The target was superoxide reductase from Eubacteriales.

Target sequence: MKFFKCNNDSLVVPVTKNFTSTDSLQSAEEITPNTVDAAEEKHKPVVTVSGKNVTVNVGSVAHPMTEEHSITSVILETQNGGQFKYLPHDSEPIVHFELGSSDQPIAAYAYCNLHGLWKVDID

Starting minibinder: GKYVIVVIRPDGTWNWTYVKNVKIKLVKDKDDDDVYILYIYDEDDGELTEIRIPEKNILYLEHDEDDEDEVVLLWFKDKDTGNLYLIQKASR

All structures and binding outcomes here were computed, and none was tested by experiment.

The first step made two replacements in the binder's second strand, Trp16Gln and Thr17Gln. Computed binding went down. Trp16 had rested against target Met1, Pro14, Ile75, Glu77 and Gly81 through Gln83, while Thr17 had only grazed the surface. The variant could not be placed reliably. Losing the broad indole ring was a plausible cause, though the two effects were not separated.

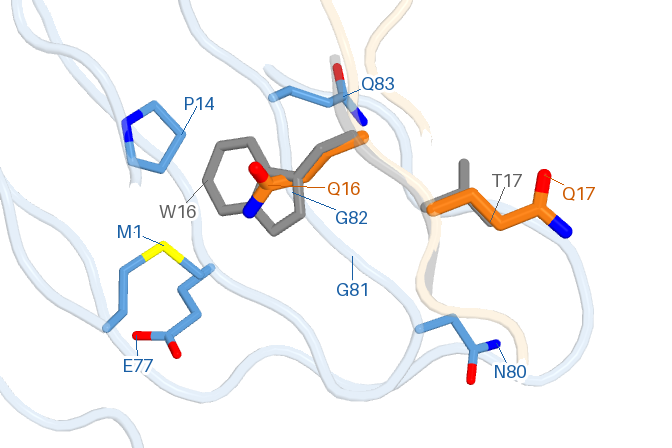
Trp16Gln and Thr17Gln on the earlier pose, old side chains gray and new orange, with target Met1, Pro14, Glu77 and Asn80 through Gln83 in blue. Only one of the repeated predictions is pictured each time, with dashes for its possible hydrogen bonds; the description keeps to bonds found in a majority of the models.

Step two, Tyr18Asn in the same strand, left computed binding about level. Tyrosine had touched target Met1, Asn80 and Gly81. In a shifted pose, asparagine kept the backbone hydrogen bond to Asn80 and added a bond to the backbone of Gln79, perhaps offsetting the lost ring. The start remained the working design.

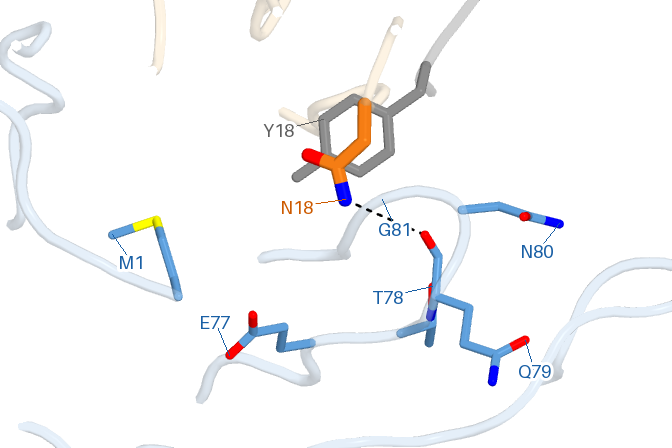
Tyr18Asn near target Met1, Gln79, Asn80 and Gly81.

With Trp16Tyr, computed binding fell, and no dependable pose emerged. An aromatic ring alone was apparently insufficient: tyrosine probably could not cover the target's Met1, Pro14 and Ile75 as tryptophan had.

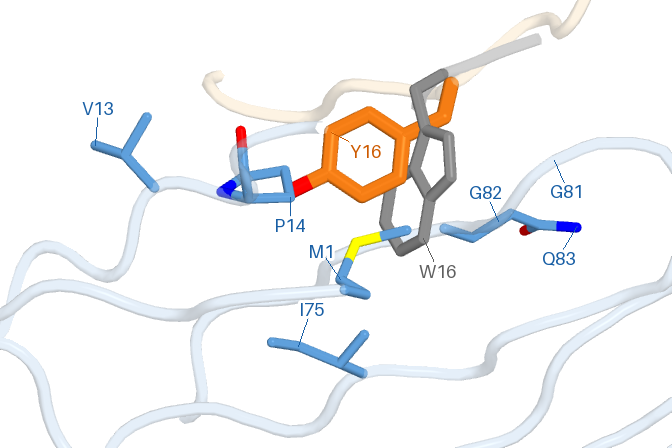
Trp16Tyr on the earlier pose, near target Met1, Pro14 and Ile75.

Next came Tyr18Leu, and computed binding went down. The binder's placement became uncertain. Unlike tyrosine or asparagine, leucine has no polar group, which may have suited the target's loop around Asn80 poorly.

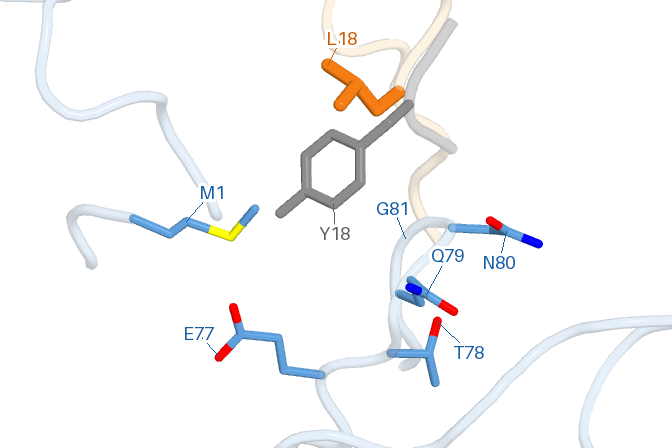
Tyr18Leu beside target Met1 and Glu77 through Gly81.

Step five, Trp16Asn, lowered computed binding and left the complex unresolved. A small amide presumably offered little to the hydrophobic patch that the indole had covered.

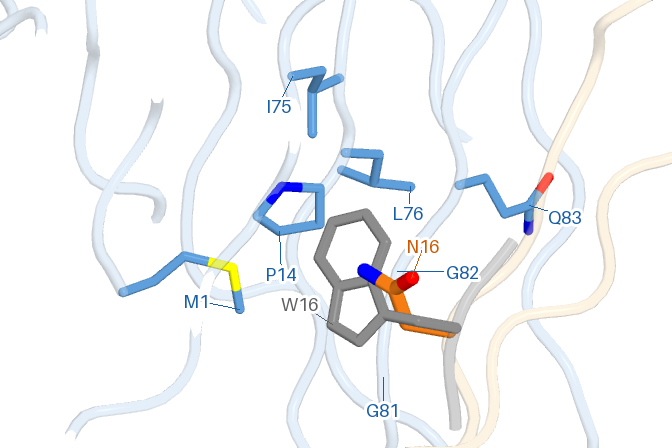
Trp16Asn on the earlier pose, near target Met1, Pro14, Ile75 and Gly82.

Ser91Thr, in a loop at the binder's tail, made no real difference to computed binding. Serine had brushed target Lys17 and Asn18. Threonine, one methyl larger, sat more firmly against Lys17, but it was not carried forward.

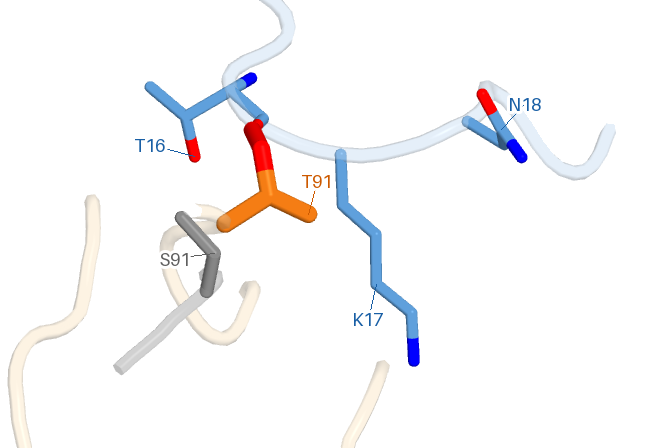
Ser91Thr with target Thr16, Lys17 and Asn18.

Back in the second strand, Thr17His left computed binding much as it was. Both side chains only skimmed target Asn80 and Gly81, suggesting that neither contributed much. Binder Asn15 lost its contact with target Gln83 at no evident cost, and threonine stayed.

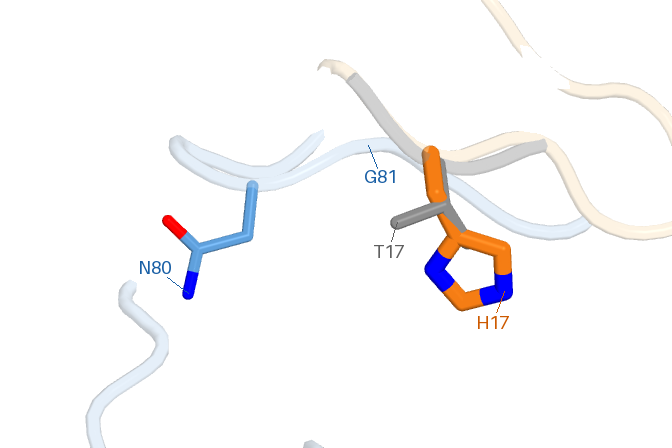
Thr17His beside target Asn80 and Gly81.

Step eight was Asn15Tyr, and computed binding dropped. Asparagine had lain against target Gln83, whereas the variant had no trustworthy pose. The bulky ring may have crowded the place where binder and target strands paired. The working design was still the start.

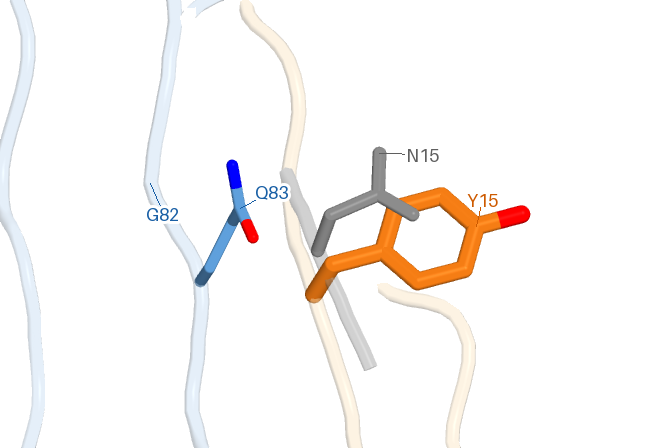
Asn15Tyr with target Gly82 and Gln83.

Then came Thr13Phe, earlier in that strand. Computed binding went up sharply. Threonine had hardly reached target Phe84, but phenylalanine lay against Lys85, Val95 and Phe97, plausibly burying more nonpolar surface. The pose also moved: binder Trp16 gained target Val15, and binder Trp14 lost target Pro14. The gain could therefore have come from the ring or the repositioning. This became the working design.

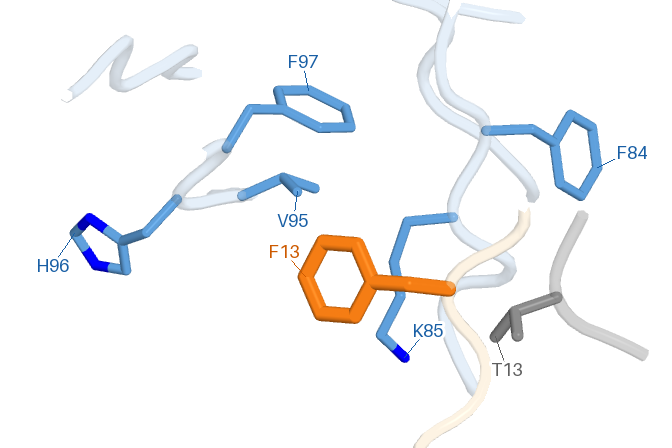
Thr13Phe among target Phe84, Lys85, Val95 and Phe97.

Next door, Trp14Gly raised computed binding by a large margin. Glycine gave up tryptophan's side-chain contact with target Phe84 but kept their backbone hydrogen bond. As the binder shifted, its first strand engaged, Val6 meeting target Pro14 and Phe84, and Ile8 also meeting Phe84. The indole had probably been holding that strand away. Although binder Phe13 lost target Phe97, and binder Trp16 lost target Val15 and Gln83, Gly14 joined the working design.

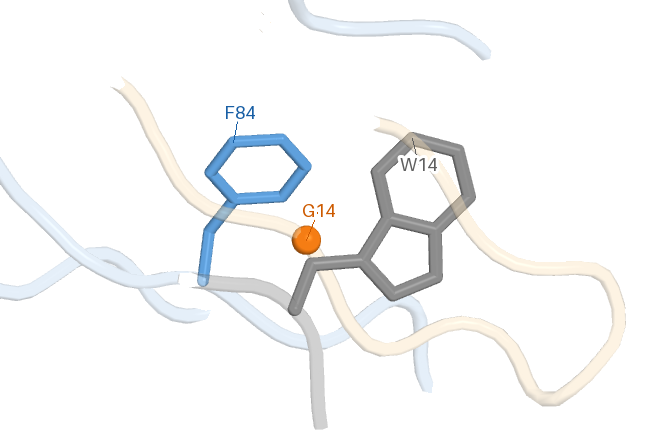
Trp14Gly opposite target Phe84.

In step eleven, Tyr18Ile sent computed binding far down. Tyrosine's contacts with target Met1, Asn80 and Gly81 dwindled to a faint touch on Asn80. As with leucine, a purely aliphatic side chain seemed a poor match for this polar loop.

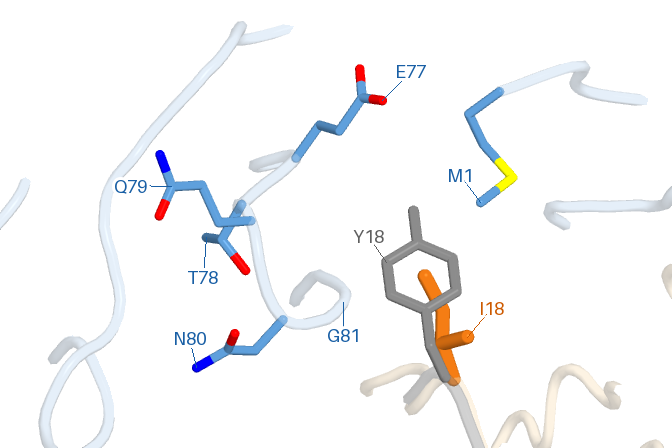
Tyr18Ile near target Met1, Asn80 and Gly81.

Step twelve paired Asp45Thr, in a binder loop, with Lys89Asn, in the seventh strand. Computed binding held about steady. Position 45 had no lasting target contact in either form, and position 89 bonded to target Thr16 through its backbone, which either residue could supply. The working design did not change.

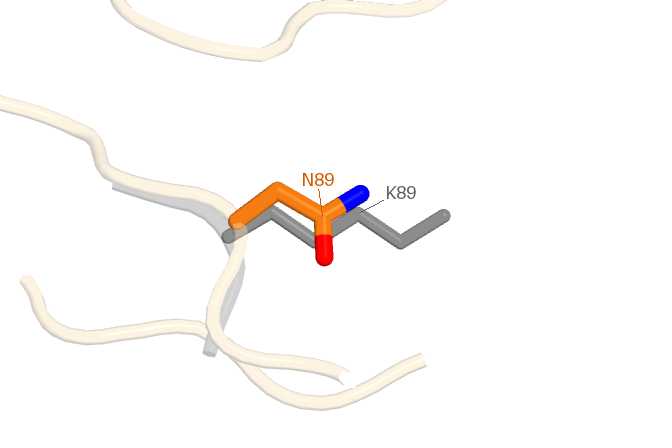
Lys89Asn, with no target residue close enough to be drawn.

With Gly14Arg, computed binding fell steeply. Glycine had paired its backbone with target Phe84, but the arginine variant could not be positioned with confidence. Together with the tryptophan result, this suggested that close approach left no room for a large side chain here.

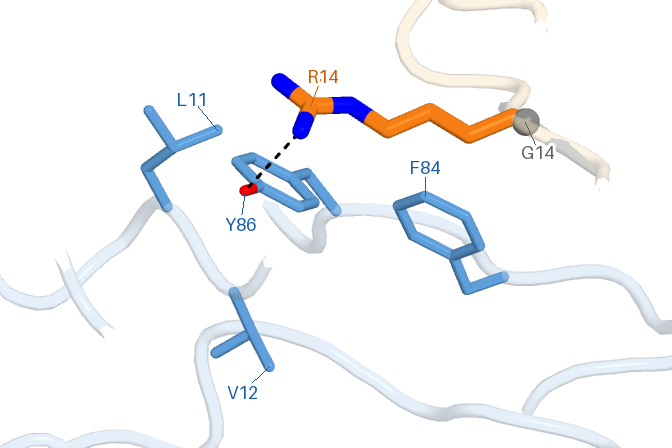
Gly14Arg near target Leu11, Val12, Phe84 and Tyr86.

Step fourteen combined Val6Ser in the first strand with Trp75Met in the sixth, and computed binding went down. Serine lost valine's contacts with target Pro14 and Phe84. Methionine touched target Phe19, whereas tryptophan had covered Leu11, Val13 and Leu25. The pose shifted, separating binder Val4 from target Thr16 and costing binder Gln88 its contacts with target Val15 and Thr16. Both replacements removed hydrophobic bulk, so either could have been responsible.

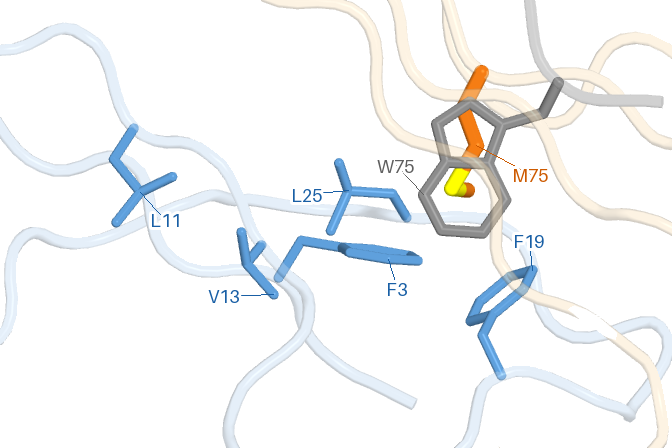
Trp75Met among target Phe3, Leu11, Val13, Phe19 and Leu25.

Phe13Thr and Lys89Asn came together in step fifteen. Computed binding went up, and both entered the working design. Phenylalanine had still leaned on target Lys85, while the restored threonine only brushed Phe84 and Lys85. Binder Asp11 also lost its backbone hydrogen bond to Lys85, and binder Asn89 kept the backbone bond to target Thr16. These contacts did not explain the gain, and neither replacement was tested alone in this setting. Still, the ring that had helped beside Trp14 appeared dispensable beside Gly14.

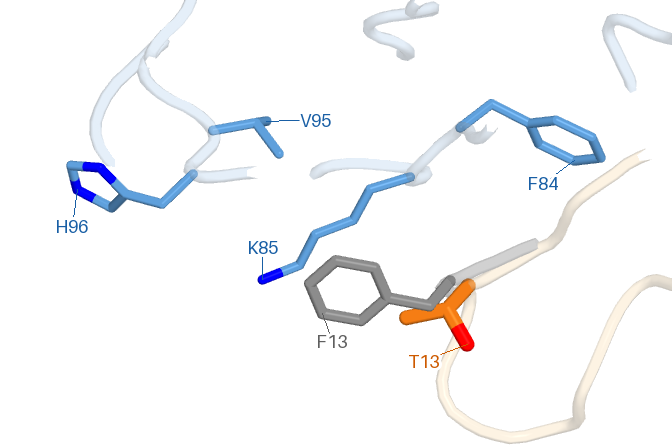
Phe13Thr with target Phe84, Lys85, Val95 and His96.

After Tyr18His, computed binding was essentially unchanged. Histidine made only glancing contact with target Met1 and Gln79 through Gly81, while binder Arg92 gained a backbone hydrogen bond to target Lys17. A polar side chain again seemed acceptable here, but tyrosine was retained.

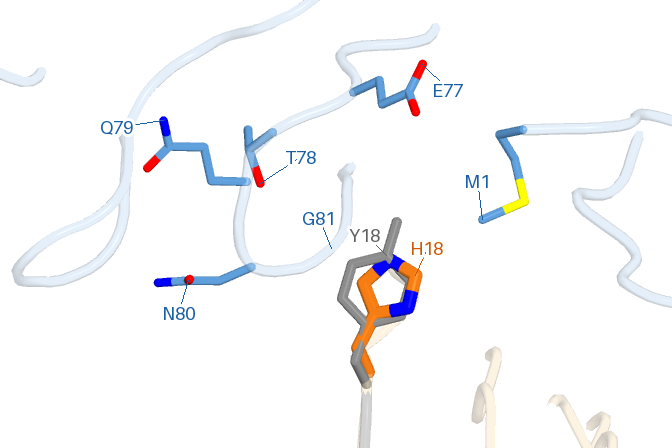
Tyr18His near target Met1 and Gln79 through Gly81.

The best design overall was that of step fifteen. It differed from the start only by Trp14Gly and Lys89Asn, yet had far higher computed binding and a confidently predicted interface.

Final sequence: GKYVIVVIRPDGTGNWTYVKNVKIKLVKDKDDDDVYILYIYDEDDGELTEIRIPEKNILYLEHDEDDEDEVVLLWFKDKDTGNLYLIQNASR

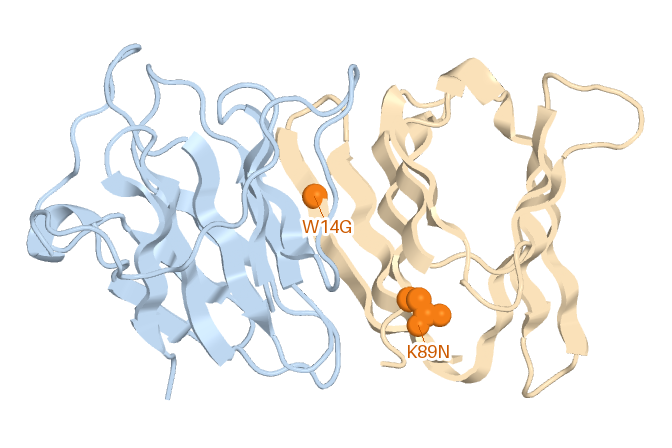
The final complex, with the target pale blue, the binder pale orange and side chains that differ from the start as orange spheres.

So what did this target want from a binder? The predictions favored a strand paired with its own, with backbone hydrogen bonds from binder Gly12, Gly14 and Trp16 to target Tyr86, Phe84 and Gly82, respectively. Along that binder strand, they favored glycine at 14, apparently letting hydrophobic Val6 and Ile8 reach target Phe84, and tryptophan at 16, covering target Met1, Pro14 and Ile75. Position 18 accepted side chains able to hydrogen-bond: tyrosine, asparagine or histidine. Elsewhere in the best model, binder Tyr60, Leu73 and Trp75 supplied aromatic and aliphatic surface around target Phe19, while binder Gln88 and Asn89 bonded to target Thr16.

The predictions argued against bulk at binder position 14, tyrosine at 15, smaller residues at 16, aliphatic ones at 18, and trimming 6 and 75 together. They also favored rechecking an earlier gain, such as Phe13, once a neighboring replacement had moved the pose.